# Editing a minibinder against ComF operon protein 2

The target was ComF operon protein 2 from bacterium 1XD42-8.

Target sequence: MRPYRNVMELLVEQQLDAMAPTLHCCMCPICRNDVIAYALNQLPPHYVVSDQGELYLKVMALDSQPATDLITAITLAVRVVSAKPRHPAQPPLTPPQAAFASDLPPTI

Starting minibinder: MSEDEAVAKAIKRLLIEIAKEIIEFIKENGGDEEAVRELRRLLKNVDDPETMERLKSLMKNYLKKLMAKQ

Modelled complex:
Amino acid sequence: MRPYRNVMELLVEQQLDAMAPTLHCCMCPICRNDVIAYALNQLPPHYVVSDQGELYLKVMALDSQPATDLITAITLAVRVVSAKPRHPAQPPLTPPQAAFASDLPPTI
Amino acid sequence: MSEDEAVAKAIKRLLIEIAKEIIEFIKENGGDEEAVRELRRLLKNVDDPETMERLKSLMKNYLKKLMAKQ
Repeated sequence: MRPYRNVMELLVEQQLDAMAPTLHCCMCPICRNDVIAYALNQLPPHYVVSDQGELYLKVMALDSQPATDLITAITLAVRVVSAKPRHPAQPPLTPPQAAFASDLPPTI
Repeated sequence: MSEDEAVAKAIKRLLIEIAKEIIEFIKENGGDEEAVRELRRLLKNVDDPETMERLKSLMKNYLKKLMAKQ
């Protein structure tokens, strides 16, 4: 256990894992970490040094505005990461062929 | 499924998880049986907005008292 920690890391991880089935997003380690990092950069940090302090700040985060901010940050992060995934499971498409869909006249 | 409904559901799920964490903390740290029983009783009715607010207040007050004794 670390002597100090940012409670927002725990909250973002916990909430993302709970929301992920309904978000229809990639949750591979690369994407999950990208979402968490992006969301944390949208939120103010809340550092604690004790288990009771951690739990107290978690309860404070259940108030309407902090709870909405948490969910909004996660939702935005999912949209951003899903638009440009870094995971290696998808081979890159050839850029000219992907760009050709409707920009060139058909060759007969 | 409106965004407001999705947000409210997500907040309720987070509240339930945090309440369970606090129950385990109490059990591991002296086992205040009355506090655990009250939290569990309120958890049975979390769909009631008044019950959700009472849960938040009970958890805040319990933790504030614990922190002030240090």

Every structure and binding outcome described here was computed, not measured.

## Round 1: A6F/R13L/L63M

The predicted grip of the A6F/R13L/L63M variant on the target tightened, and it became the parent sequence. On the binder's first helix, A6 had made no lasting contact, whereas F6 lay against target M19, T22 and L23, a largely nonpolar patch suited to an aromatic ring. L13 stayed against target A18 but gave up the arginine's hydrogen bond to that backbone. On the third helix, M63 kept target L55 and Y56 and exchanged Q52 for V59. The backbone of binder A10 also gained a hydrogen bond to target Q15. Extra hydrophobic burial plausibly helped, though no single edit could be credited.

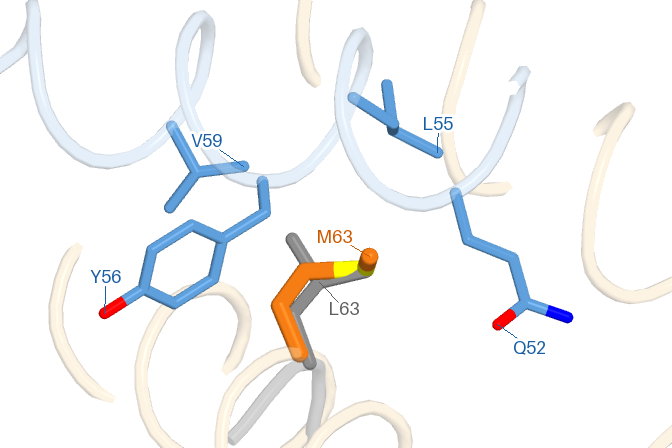
L63M beside target Q52, L55, Y56 and V59, with the old binder laid onto the new pose; old side chains are gray, new ones orange and target residues blue. Each close-up shows one of several predicted models, with close polar atoms joined by dashes; the description keeps to bonds found in a majority of the models.

## Round 2: L14K/L15A

For L14K/L15A, the call was that predicted binding went down, so the parent sequence stayed. Binder L14 had sat among target Q15, L62 and L70. Lysine hydrogen-bonded to Q15 but left both leucines, while the smaller A15 still reached target L62. Binder F6 also slipped off target T22 and L23. A polar contact was probably poor payment for the lost nonpolar packing.

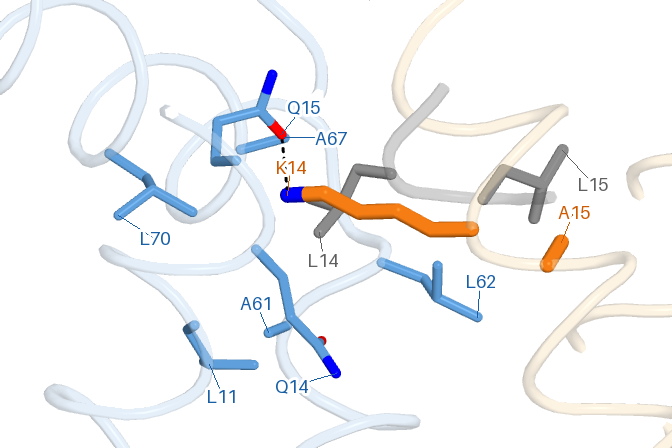
L14K/L15A near target Q15, L62 and L70.

## Round 3: L15F/E21V/I22L

L15F/E21V/I22L left the modelled interaction with the target about where it was, and was not kept. Binder F15 met target L62 as the leucine had, and L22 held target L55 but let go of V59. V21 moved against target L55, removing both a salt bridge to target K58 and an unfavorable approach to target E54. Those electrostatic changes may have offset each other.

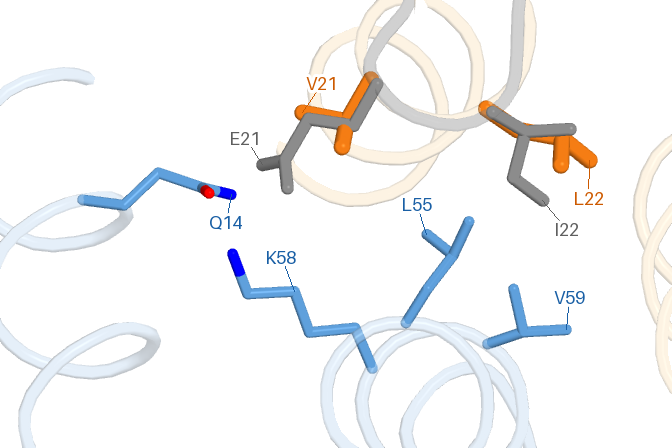
E21V/I22L near target L55, K58 and V59.

## Round 4: I18M/L66I

The I18M/L66I variant looked, by prediction, like a far worse binder than the parent sequence, and was dropped. Binder I18 had fitted against target K58, V59 and L62; methionine kept K58 and L62 but missed V59, as did binder M59. On the third helix, I66 only grazed target Q52, where leucine had rested. A branched, less flexible side chain may suit position 18, but these modest contact changes did not fully explain so large a loss.

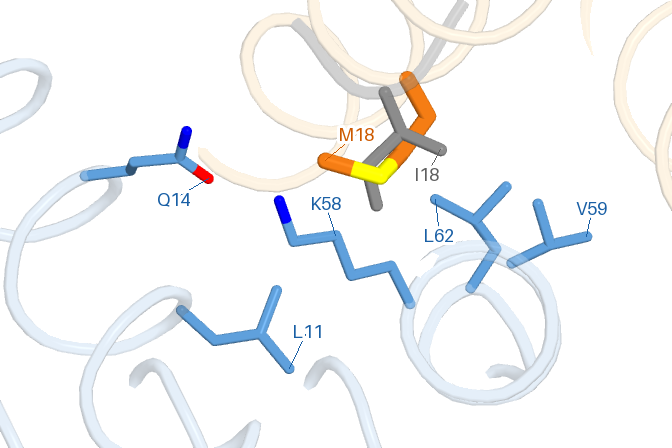
I18M near target K58, V59 and L62.

## Round 5: E17L/L66F

With E17L/L66F, the computed grip on the target neither tightened nor loosened appreciably, and the parent sequence was retained. Binder E17 had leaned on target Q14, while leucine merely brushed Q14, Q15 and A18. F66 took over the leucine's contact with target Q52. Both positions faced mostly polar neighbors, which probably offered a greasier side chain little to bury.

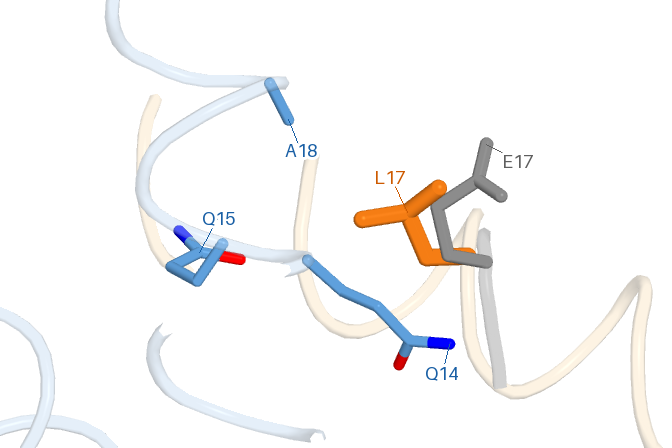
E17L near target Q14, Q15 and A18.

## Round 6: L14R/L66F

The prediction for L14R/L66F was that binding fell steeply, and the pair was discarded. Binder R14 skimmed target L11, Q14, Q15, K58 and L62 without replacing the leucine's packing, and binder A10 lost its hydrogen bond to target Q15. F66 again met target Q52. Since L66F had been tolerated in round 5, arginine was the likelier cause, its charged head being costly to bury among leucines.

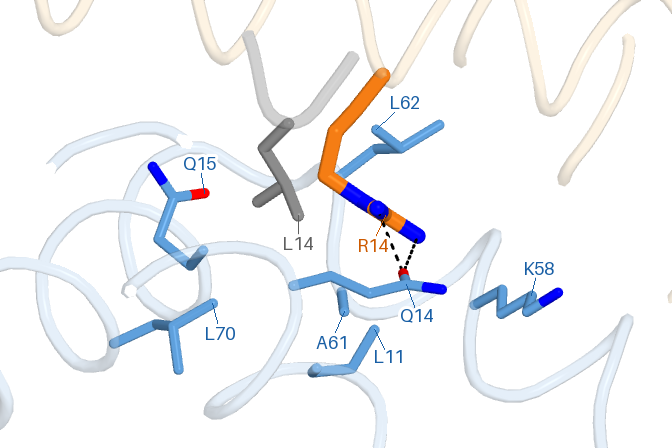
L14R near target L11, Q15, L62 and L70.

## Round 7: F6R/L15Y/I18T

F6R/L15Y/I18T greatly weakened the predicted interaction with the target and was set aside. Binder R6 abandoned the ring's site on target M19, T22 and L23. Y15 stayed on target L62 and added a hydrogen bond to its backbone. T18 retained target K58, V59 and L62, but presented a hydroxyl and less hydrocarbon to them. The lost ring and the more polar position 18 could both have contributed.

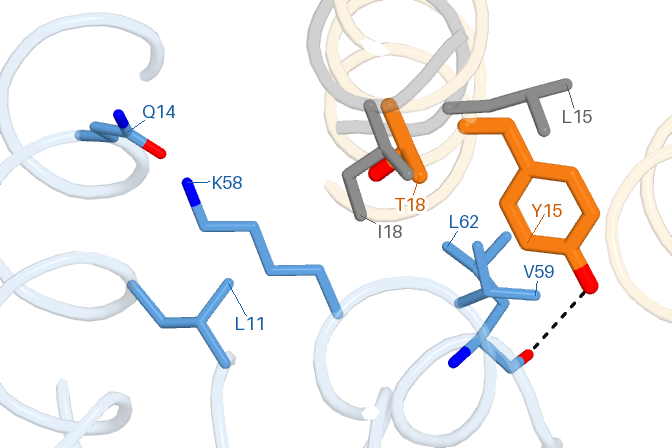
I18T/L15Y near target K58, V59 and L62.

## Round 8: L15M/M59W/M63I

In the models, L15M/M59W/M63I looked like a much poorer binder than the parent sequence, which stood. Binder M15 kept target L62, I63 kept target L55, Y56 and V59, and W59 added target L62 to the methionine's contact with V59. Elsewhere, binder I18 lost target V59 and binder L66 lost target Q52. The bulky indole may have crowded its neighbors, but the contacts gave no clear explanation.

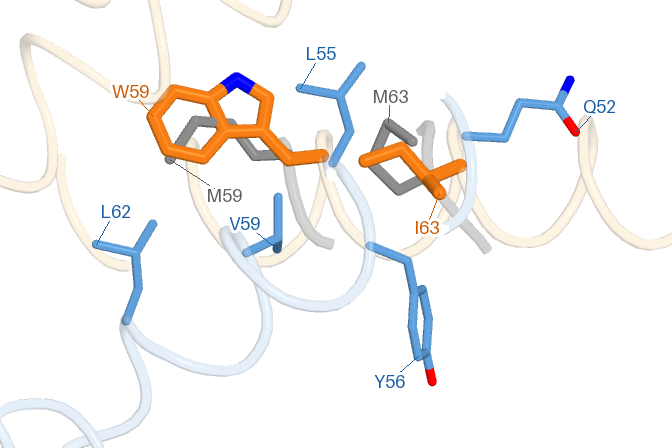
M63I/M59W near target L55, Y56, V59 and L62.

## Round 9: L14F/I22V

The expected hold of L14F/I22V on the target was essentially unchanged, and the edits were not carried forward. Binder F14 preserved the leucine's contacts with target Q15, L62 and L70 and extended to L11, A61 and A67. The shorter V22 kept target L55 but lost V59, and binder L13 left target A18. The pocket around position 14 apparently had room for a nonpolar ring, although the wider contact brought no net gain.

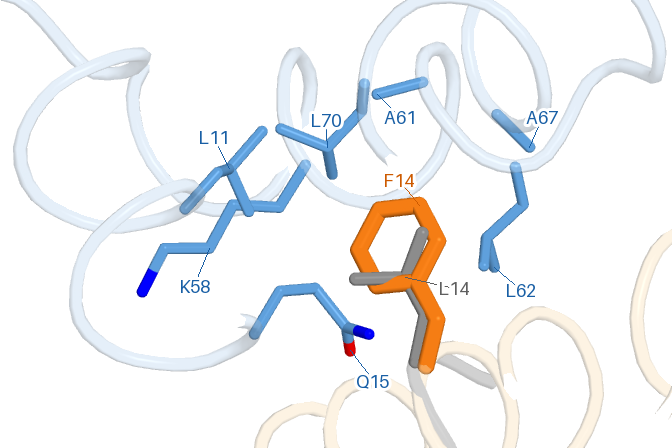
L14F among target L11, Q15, A61, L62, A67 and L70.

## Round 10: V7M/I22L

The call for V7M/I22L was that predicted binding went up, making this the new parent sequence. On the first helix, V7 had hardly reached target I71; the longer methionine settled against both T68 and I71. Binder L22 kept target L55 and lost V59, while binder F25 gained target D51 and binder M59 gained target L62. I22L had also appeared in the neutral round 3, so the methionine's reach was the more likely benefit, though it was never tested alone.

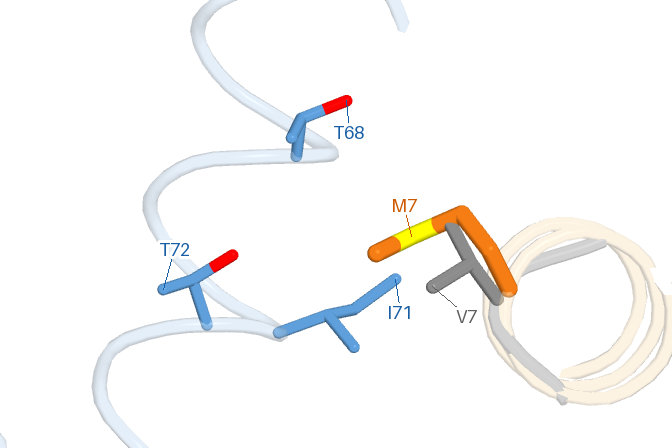
V7M near target T68, I71 and T72.

## Round 11: K9R/L14K

K9R/L14K was predicted to weaken the interaction with the target severely, and was rejected. In the parent sequence, K9 hydrogen-bonded to target T22; arginine found no stable partner. Binder K14 hydrogen-bonded to target Q14 but surrendered the leucine's packing against target Q15, L62, A67 and L70. Binder F6 lost target L23 and T75 as well. As in rounds 2 and 6, charge at position 14 seemed to unsettle contacts further along the helix.

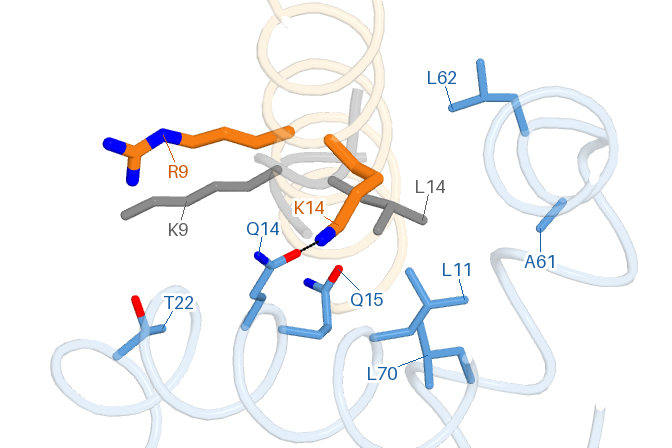
L14K/K9R near target Q14, Q15, T22, L62 and L70.

## Round 12: K9A/L13I

The K9A/L13I variant looked like neither a better nor a worse binder in the prediction, so the parent sequence remained. Binder A9 could not hydrogen-bond to target T22, and I13 only brushed target Q15 and A18, where leucine had sat firmly on A18. Neither original contact seemed essential, which also pointed to L14K as the main problem in round 11.

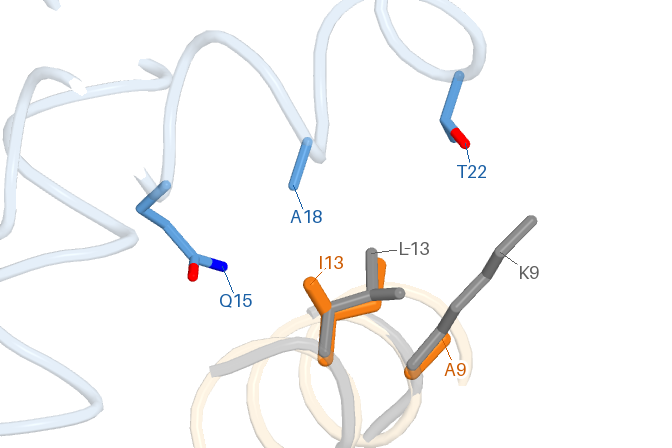
L13I/K9A near target Q15, A18 and T22.

## Round 13: F6A/M7Y/F25W

The modelled grip of F6A/M7Y/F25W on the target loosened, and the variant was passed over. Alanine vacated the site binder F6 had filled against target M19, T22, L23 and T75. Y7 kept target T68 and I71 and added a hydrogen bond to T68, while W25 held target Q52 and L55 but lost D51. Removing the ring at position 6 was the most obvious cost, echoing round 7, though W25 could have shared the blame.

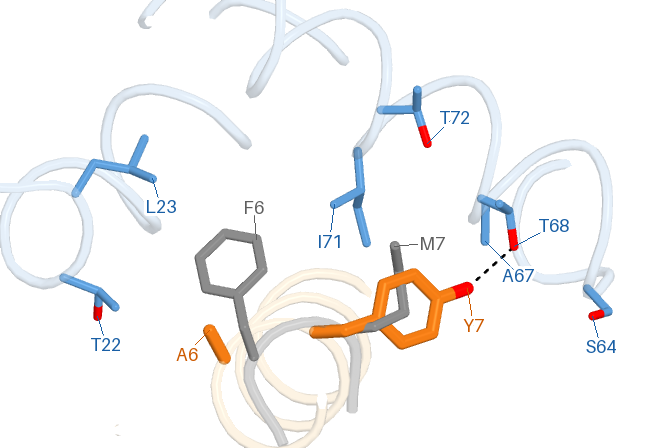
M7Y/F6A near target T22, L23, T68 and I71.

## Round 14: M7Y/K60Y

For M7Y/K60Y, predicted binding was flat, and the parent sequence was kept. Binder Y7 again covered target T68 and I71, this time hydrogen-bonding to T72. On the third helix, Y60 retained target V59 and M60 and traded the lysine's salt bridge with target D63 for a hydrogen bond to its backbone. Both sites seemed to accept a large side chain with a polar tip, making M7Y an unlikely source of the loss in round 13.

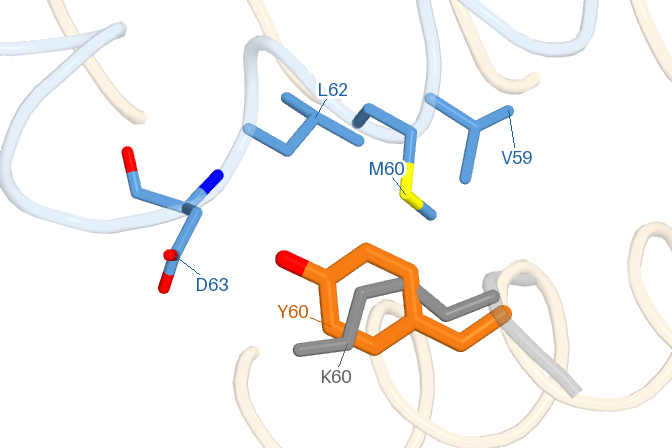
K60Y near target V59, M60 and D63.

## Round 15: K9S/L14Y

K9S/L14Y sharply weakened the computed interaction with the target and was not adopted. Binder S9 lost the hydrogen bond to target T22, as alanine had without evident harm. Y14 kept target L62 and L70, exchanged Q15 and A67 for L11 and A61, and hydrogen-bonded to the backbone of target K58. Binder I18 came off target L62. Given that phenylalanine had been tolerated, the extra hydroxyl was the suspect, perhaps because accommodating it displaced nearby packing.

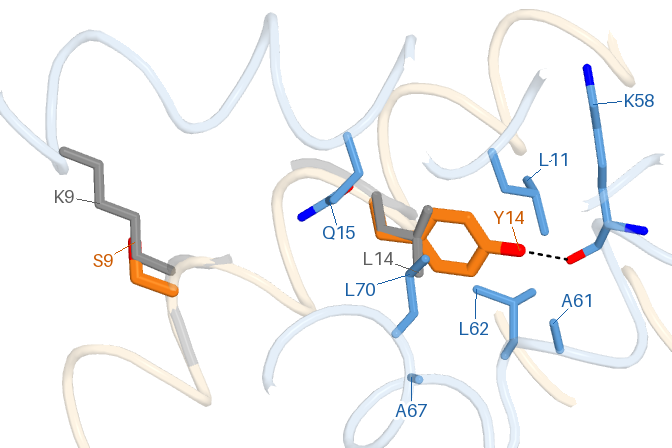
L14Y near target L11, K58, A61, L62 and L70.

## Round 16: L15N/L22H/M63R

The L15N/L22H/M63R variant was predicted to be a far worse binder than the parent sequence, and was dropped. Binder L15 had contacted target L62, L22 had contacted target L55, and M63 had spanned target L55, Y56 and V59. The variant could not be placed reliably on the target, so its contacts were unknown. Turning these nonpolar side chains polar or charged together probably undermined the hydrophobic face.

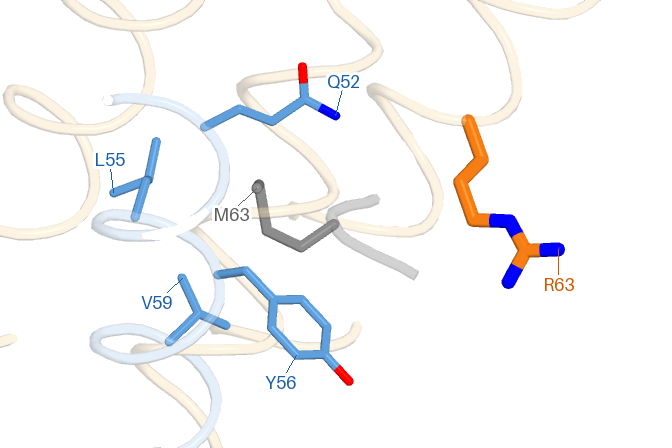
M63R near target L55, Y56 and V59, with the variant laid onto the parent sequence's pose.

## Round 17: F25Y/K56R/M67V

With F25Y/K56R/M67V, the predicted grip on the target stayed about the same, and the parent sequence held. Binder Y25 reproduced the phenylalanine's contacts with target D51, Q52 and L55, where polar neighbors could plausibly accommodate a hydroxyl. R56 rested on target L62, which lysine had only grazed, while V67 kept target Y56 but lost Q52. These small gains and losses may have balanced.

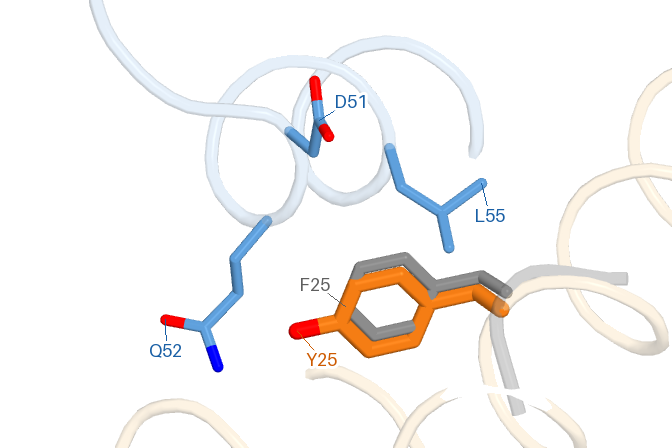
F25Y near target D51, Q52 and L55.

## The final design: A6F/V7M/R13L/I22L/L63M

The best design was the parent sequence from round 10, which also carried the edits of round 1. It was predicted to bind far better than the start, with a confidently modelled interface.

Final sequence: MSEDEFMAKAIKLLLIEIAKELIEFIKENGGDEEAVRELRRLLKNVDDPETMERLKSLMKNYMKKLMAKQ

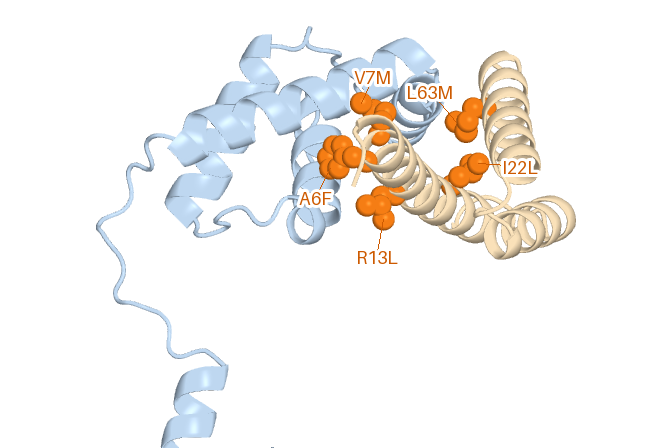
The final complex, with the target pale blue, the binder pale orange and side chains that differ from the start as orange spheres.

## What the target wants from a binder

The predictions favored a continuous nonpolar face across the binder's first and third helices. At its center, position 14 did best with leucine or phenylalanine against target L62, A67 and L70, with isoleucine at 18 against target K58, V59 and L62. At one end, the models favored phenylalanine at 6, on target M19, T22, L23 and T75, and a long side chain at 7, methionine or tyrosine, reaching target T68 and I71. Hydrophobic residues at 15 and 22, an aromatic at 25 and methionines at 59 and 63 covered the target helix running from D51 to L62. Binder positions 9, 13, 17, 21, 56, 60 and 67 appeared more forgiving.

The predictions argued against lysine, arginine or tyrosine at 14, removing the ring at 6, and making 15, 22 and 63 polar together. Methionine or threonine at 18 and tryptophan at 59 also warranted caution, though each was tried only alongside other edits. In these models, a new hydrogen bond did not make up for disturbed hydrophobic packing.